# Nanobody design against a betaproteobacterial phosphoribosyltransferase domain-containing protein

Target: MNFPQLLKLTDTLALKIKASGFQADAIVALTRGGWIPARLLSDGLGIRELLSIGLRYSDARRTDLVAYSLPDPMPTARKLLLVEDCLESGRSLQEAKRLLEAAGNEVRTASLYITRQTMTAPDYHVIAVATPPTFPWERPAPKP

Starting nanobody (both chains are numbered sequentially): EVQLVESGGGLVQAGGSLRLSCVASGISIRGYVMAWYRQPPGNERDWVATILQSRTLYADSVKGRFTVSRDNAKNTLYLQMNSLEPEDTATYYCWDYRNDIWGQGTLVTVSS

Predicted complex (target, then binder):
């Protein structure tokens, strides 16, 4: 996909969020995939505060997600929009949501894409696809 | 089995102080995300305070008056409540993030 297509998808997502009436105080990007969609939604929703949260599996069996990056200060008692680019299982997004909620926040989730592997749908999405797309920021490592 | 037991509630006059305790069994509370919530009579459960890694986080309504802490040797989470107001009247619950387990609650009544 190209950048104009990405802008159109992000505008569609912003309109869905507006139509729901949810007025977030801040946007939280799930790293890394959420960074660019969150930045675009910031303009589309008029929400200036952007934060990020990063999770990784702590073991090879992929059974325990841990935070390697949290906002400082941690938001509390806020309305937050948690953003990803494409959900496979959706486990990372749901764990990020639970952690933000543990700090007293109200959290809604958004993603541009969901897949057939998505176990828990986000509050907002644009397109369901069979396989994750290649985004314009995803480039292969330079070959020697 | 994982259990959380709150204690320390009671009747107190406005301006007074109480310390709530939450004793955990079946888990170590070291390094865990744990929180205090409260349920005022006839209302939904509200977030009060969270201990998260090395951070302590508070609802605006209790900031500066309440302090959450833990004692790893006693496997106990505390909530020190100072300058109590009648609006602090509620059943207070301890919550463990990892296991999603609640205690049975301890009632705090603040009289005017």
């Amino acid at each position: 996909m190209n950048f104009p297509q990405l802008l159109k998808l992000t505008d569609t997502l912003a309109l869905k969020i507006k139509a729901s009436g949810f007025q977030a105080d801040a946007i939280v990007a799930l790293t890394r995939g959420g960074w660019i969609p969150a930045r675009l939604l910031s303009d589309g929703l008029g929400i200036r505060e952007l934060l990020s949260i990063g999770l990784r599996y702590s073991d090879a069996r992929r059974t325990d997600l841990v935070a390697y990056s949290l906002p400082d200060p941690m938001p509390t008692a806020r309305k937050l929009l948690l953003v990803e680019d494409c959900l496979e299982s959706g486990r990372s997004l749901q764990e990020a949501k639970r952690l933000l909620e543990a700090a007293g926040n109200e959290v809604r989730t958004a993603s541009l894409y969901i897949t057939r592997q998505t176990m828990t749908a986000p509050d907002y999405h644009v397109i369901a696809v069979a396989t994750p797309p290649t985004f314009p920021w995803e480039r292969p490592a330079p070959k020697p | 089995e994982v259990q959380l037991v709150e204690s320390g509630g009671g009747l107190v006059q406005a301006g007074g102080s109480l310390r709530l305790s939450c004793v955990a069994s079946g888990i170590s509370i070291r390094g865990y995300v744990m929180a205090w919530y409260r349920q005022p009579p006839g209302n939904e459960r509200d977030w009060v305070a969270t201990i998260l890694q090395s951070r302590t986080l508070y609802a605006d309504s209790v900031k500066g008056r309440f302090t959450v802490s833990r004692d790893n040797a006693k496997n106990t989470l505390y909530l020190q409540m100072n300058s109590l107001e009648p609006e602090d009247t509620a059943t207070y619950y301890c919550w463990d993030y990892r296991n999603d387990i609640w205690g049975q609650g301890t009632l705090v009544t603040v009289s005017s």

Every structure and outcome here reflects a computational model's view of the interface, not a laboratory measurement.

## CDR2 and CDR3 contacts

Step 1 is R55E+L57N+W95H+Y97M. Binder R55 meets target L70 and P71, L57 rests on target M74, T76 and A103, and W95 covers target A102. Binder Y97 hydrogen-bonds to target E95 and R98 and lies against L99 and A102. These mutations are predicted to yield a much looser binder than the start. No reliable pose emerges, perhaps because both loops lose nonpolar contact at once.

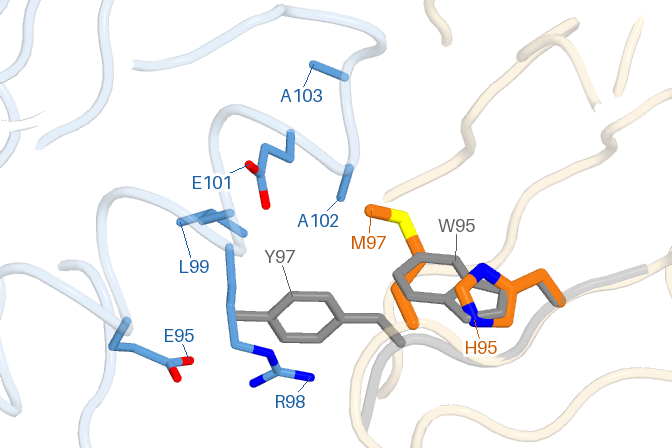
Y97M and W95H, overlaid on the earlier pose near target E95, R98, L99 and A102, with old side chains gray, new ones orange and target residues blue. In every panel, a dashed line is a polar contact in that particular model; the discussion ignores those that don't recur across predictions.

Step 2, T56L, changes a binder residue with no lasting target contact. The variant is predicted to be a stronger binder and becomes the best design so far. The leucine also stays clear of the target, so contacts do not explain the gain.

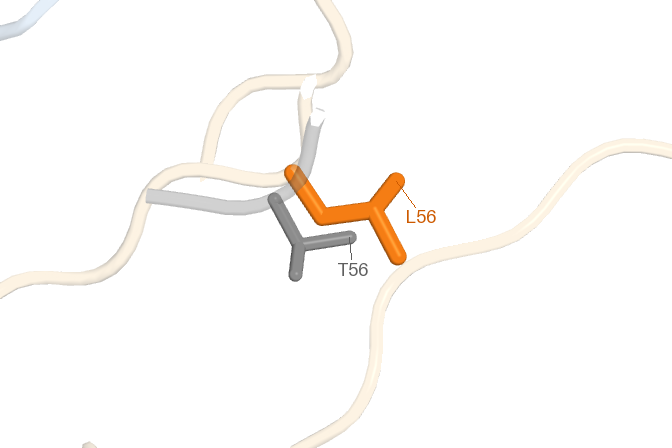
T56L, with no target residue near enough to draw.

Step 3 is L52I+R55Y+W95N. Binder L52 touches target L99, R55 lies along target L70 to D72, and W95 meets target A102. The variant is predicted to bind far less strongly than the best design so far. It has no dependable pose. Losing the tryptophan's broad surface or the arginine's reach could be responsible.

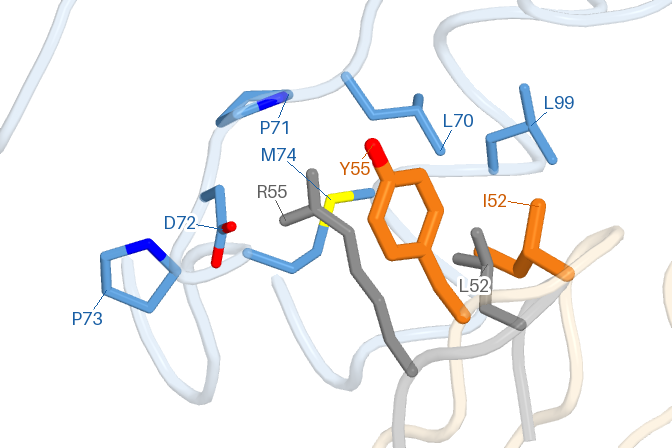
R55Y and L52I near target L70 to M74 and L99.

Step 4, L52N, alters only the binder leucine that touches target L99. Set against the best design so far, its predicted binding is far inferior. The model cannot place it with confidence. Asparagine is close to leucine in size but polar, which suggests that this spot needs a hydrophobic side chain.

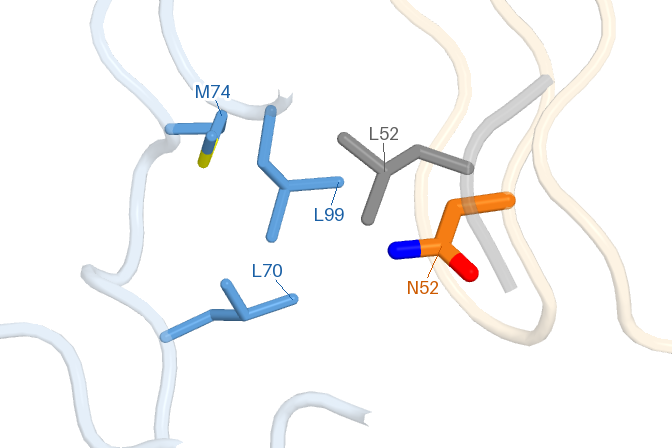
L52N, overlaid on the earlier pose near target L70, M74 and L99.

Step 5 is L52M+Q53S+Y58Q+Y97M. Binder L52 and Y97 both meet target L99, with Y97 also bonding to that helix; Q53 grazes target A67 and L70, and Y58 grazes target T76. Predicted affinity decreases sharply, and the pose is uncertain. Methionine lacks tyrosine's ring and hydroxyl, a plausible cost, though no single mutation can be blamed.

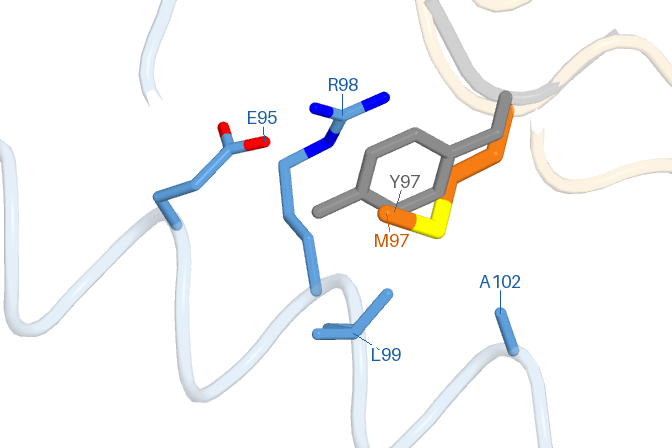
Y97M, overlaid on the earlier pose near target E95, R98, L99 and A102.

Step 6, L57F, replaces the binder leucine lying against target M74, T76 and A103. It yields a much looser binder in the prediction, with no settled pose. Both residues are hydrophobic, so the likely problem is shape: a rigid ring may not fit where leucine does.

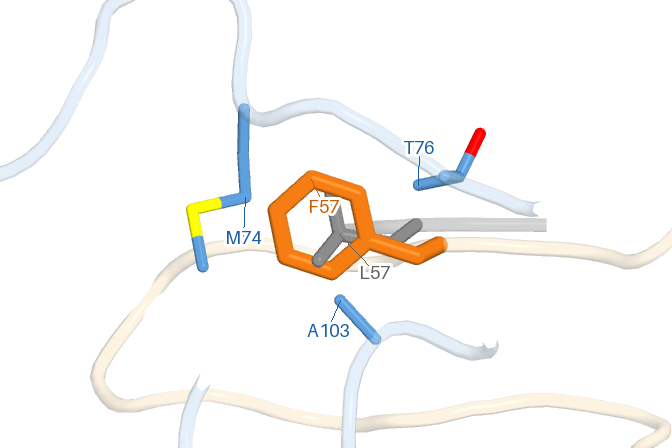
L57F beside target M74, T76 and A103.

## The target's L70–T76 loop and its surroundings

Step 7 is L52I+R55Q+R98K. Binder L52 touches target L99, R55 contacts target L70 and D72 and bonds to the P71 backbone, and binder R98 only brushes the target's own R98. The variant is predicted to be a stronger binder, and all three mutations carry forward.

Binder I52 now meets target L70 and M74, and Q53 settles against target L70. Binder Q55 lies along target D72 to M74 and hydrogen-bonds to the P71 and M74 backbones, while K98 has no persistent contact. A closer fit to the loop probably helps, since an amide can both donate and accept backbone hydrogen bonds. L52I was also in step 3, so it evidently does not doom a design by itself.

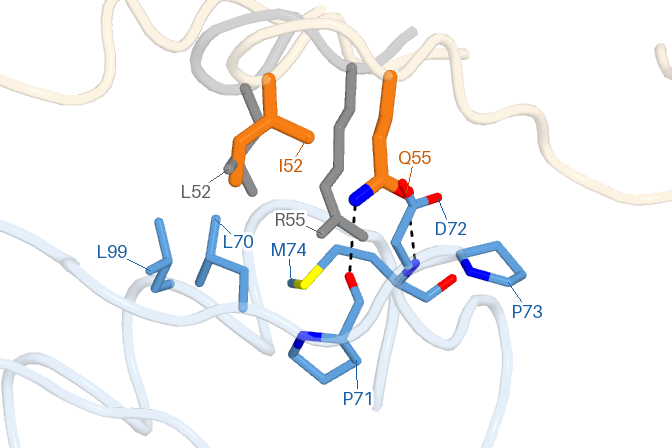
R55Q and L52I near target L70, P71, M74 and L99.

Step 8 is Q53Y+L57A+Y58N+K98R. Binder Q53 touches target L70, L57 meets target M74, T76 and A103, Y58 skims target T76, and K98 is free. The variant is predicted to bind less strongly than the best design so far.

Binder Y53 gains a hydrogen bond to the target A67 backbone, and binder R98 forms a salt bridge with target D64. However, A57 no longer reaches target M74, I52 trades target L70 for A103, and Q55 loses target P73. The lost loop packing may outweigh the new polar contacts.

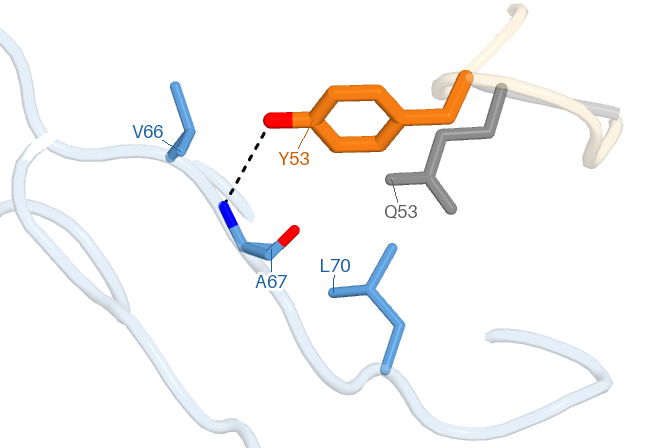
Q53Y near target V66, A67 and L70.

## The target's E95–A103 helix and neighboring strand

Step 9 is V33F+I52L+Y97M. Binder V33 lightly contacts target L99 and A102, I52 meets target L70 and M74, and Y97 grips the helix from target E95 to A102. Compared with the best design so far, modelled binding is far inferior, and no convincing pose is found. Leucine at 52 was tolerated earlier, so crowding by F33 or loss of the tyrosine seems more likely.

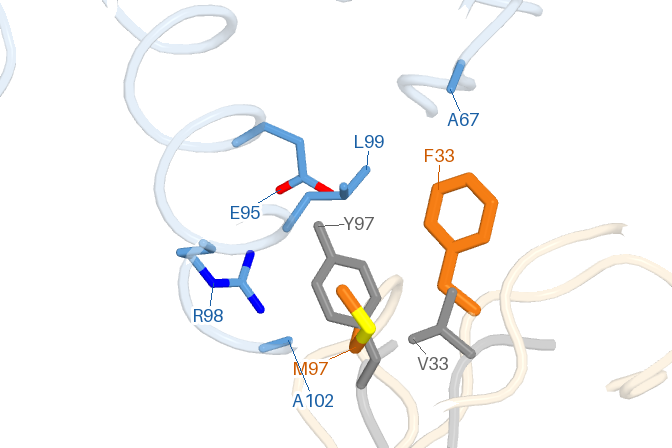
Y97M and V33F near target E95, R98, L99 and A102.

Step 10 is T50E+Q55L+Y58R+Y97R. Binder T50 hydrogen-bonds to the target A102 backbone, Q55 bonds to the target loop, Y58 skims target T76, and Y97 holds the helix. Expected affinity decreases greatly, and the pose is unresolved. Glutamate and leucine cannot donate the side-chain hydrogen bonds they replace, and the arginine at 97 may repel target R98; any of these could contribute.

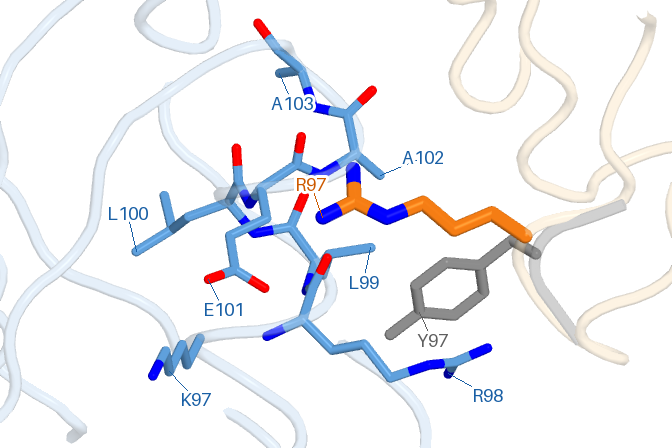
Y97R, overlaid on the earlier pose near target R98, L99 and A102.

Step 11 is R30S+Y32G+Q53R+N99Y. Of these binder residues, only Q53 steadily touches the target, at L70. The mutations are predicted to yield a tighter binder, and all are kept. Binder R53 still rests on target L70 and the others remain out of contact, so the contacts offer no clear explanation.

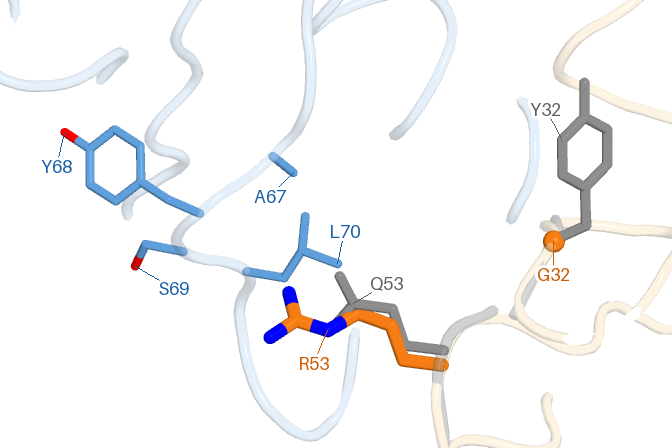
Q53R and Y32G, with target A67 to L70.

Step 12 is T50S+Y97W+K98N. Binder T50 touches and bonds to target A102, Y97 bonds to target E95 and R98 while covering L99 and A102, and K98 is free. The variant is predicted to be a stronger binder and becomes the best design so far.

Binder S50 keeps the A102 hydrogen bond. Binder W97 bonds to the target E95 backbone and reaches a hydrophobic patch of target L55, L65, A67 and L99, while N98 hydrogen-bonds to the target L65 backbone. CDR2 gives up some loop contact, including the P71 bond. The larger ring and the new link to the strand probably compensate, though their shares cannot be separated.

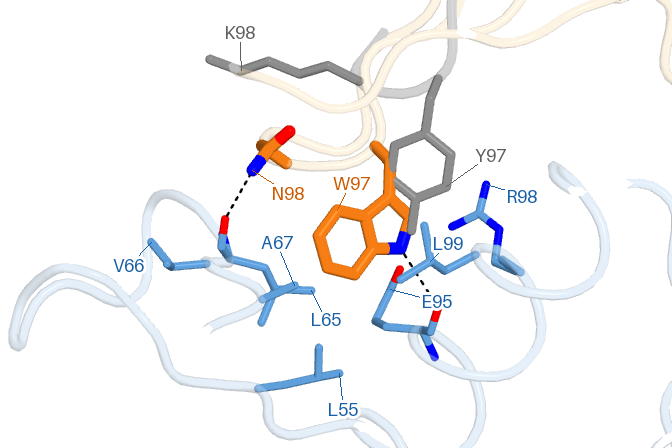
Y97W and K98N near target L55, L65, A67, E95 and L99.

Step 13, N98I, replaces the binder residue bonded to the target L65 backbone. The variant is predicted to bind far less strongly than the best design so far. Binder I98 merely grazes target T63 and L65, both the side-chain and main-chain hydrogen bonds vanish, and binder Y99 leaves target D64. CDR2 regains some loop contacts, apparently to little avail. Isoleucine has no amide, and its branching may disturb the CDR3 conformation that pairs with the strand.

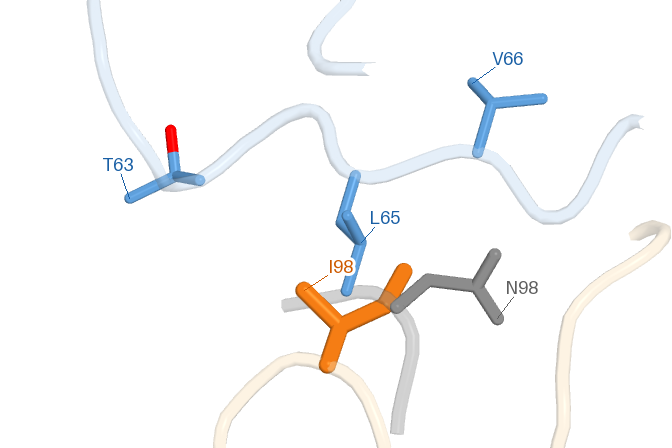
N98I beside target T63, L65 and V66.

Step 14 is I52P+Y99W+D100S. Binder I52 touches target M74 and A103, Y99 meets target D64, and D100 forms a salt bridge with target R98 while sitting near the like-charged target E95. Set against the best design so far, predicted binding is far inferior, with no trustworthy pose. Proline may distort CDR2, and serine cannot keep the salt bridge.

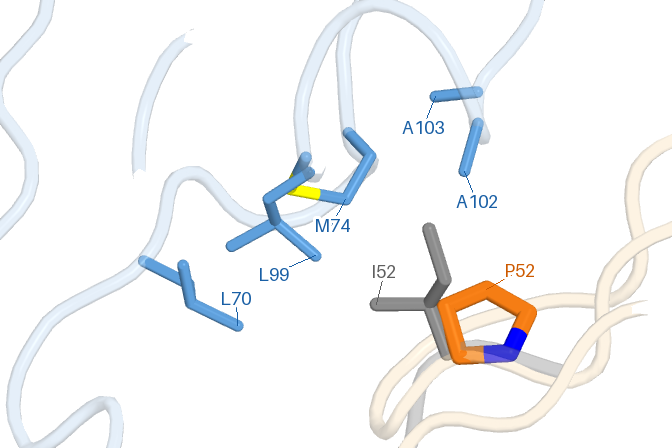
I52P, overlaid on the earlier pose near target L70, M74, L99 and A103.

Step 15 is Q55V+W97R+N98P+D100E. Binder Q55 bonds to target M74, W97 fills the patch around target L65 and L99, N98 pairs with target L65, and D100 pairs with target R98. Predicted affinity decreases steeply, and the model finds no clear placement. Likely causes include a charge in the hydrophobic patch and the loss of hydrogen-bond donors at 55 and 98.

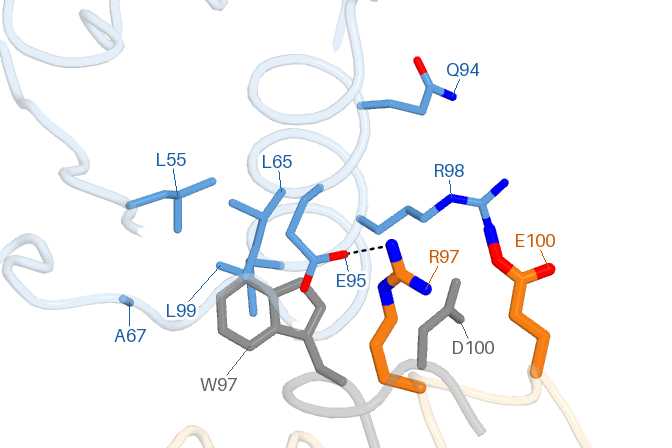
W97R and D100E near target L55, L65, E95, R98 and L99.

## The whole interface

The best design overall comes from step 12. It has a confidently modelled interface and is predicted to bind far better than the start. It carries R30S+Y32G+T50S+L52I+Q53R+R55Q+T56L+Y97W+R98N+N99Y.

Final sequence: EVQLVESGGGLVQAGGSLRLSCVASGISISGGVMAWYRQPPGNERDWVASIIRSQLLYADSVKGRFTVSRDNAKNTLYLQMNSLEPEDTATYYCWDWNYDIWGQGTLVTVSS

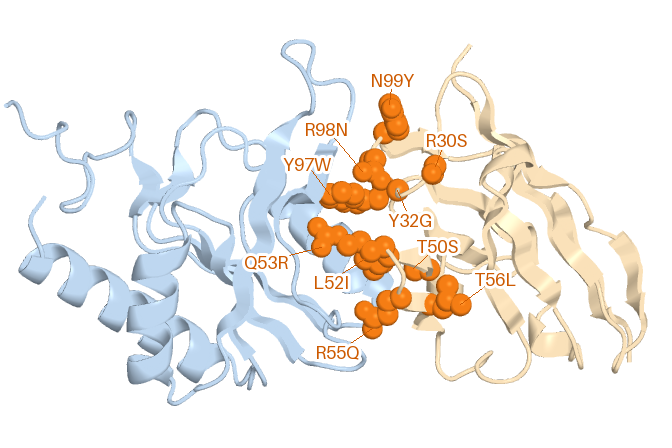
The final complex, with the target pale blue, the binder pale orange and side chains that differ from the start as orange spheres.

In CDR3, the predictions favor an aromatic residue at binder 97, with tryptophan reaching target L55, L65, A67 and L99. Beside it they favor asparagine at 98, bonded to the target L65 backbone. Binder W95 and D100 meet target R98, and Y99 meets target D64, though none is tested alone.

In CDR2, they favor aliphatic side chains at binder 52 and 57, against target M74, T76 and A103. Hydrogen-bonding residues accompany them: a small hydroxyl at 50 for target A102, arginine at 53 for target A67 and glutamine at 55 for target M74. Binder V33 on target L99 and framework W47 on target A102 to G104 complete the surface.

The clearest mutations to avoid are L52N, L57F and N98I, each heavily penalized alone in the predictions. Methionine or arginine at binder 97, proline at 52 or 98, and replacements for W95 also appear disfavored, but only on the evidence of combined mutations.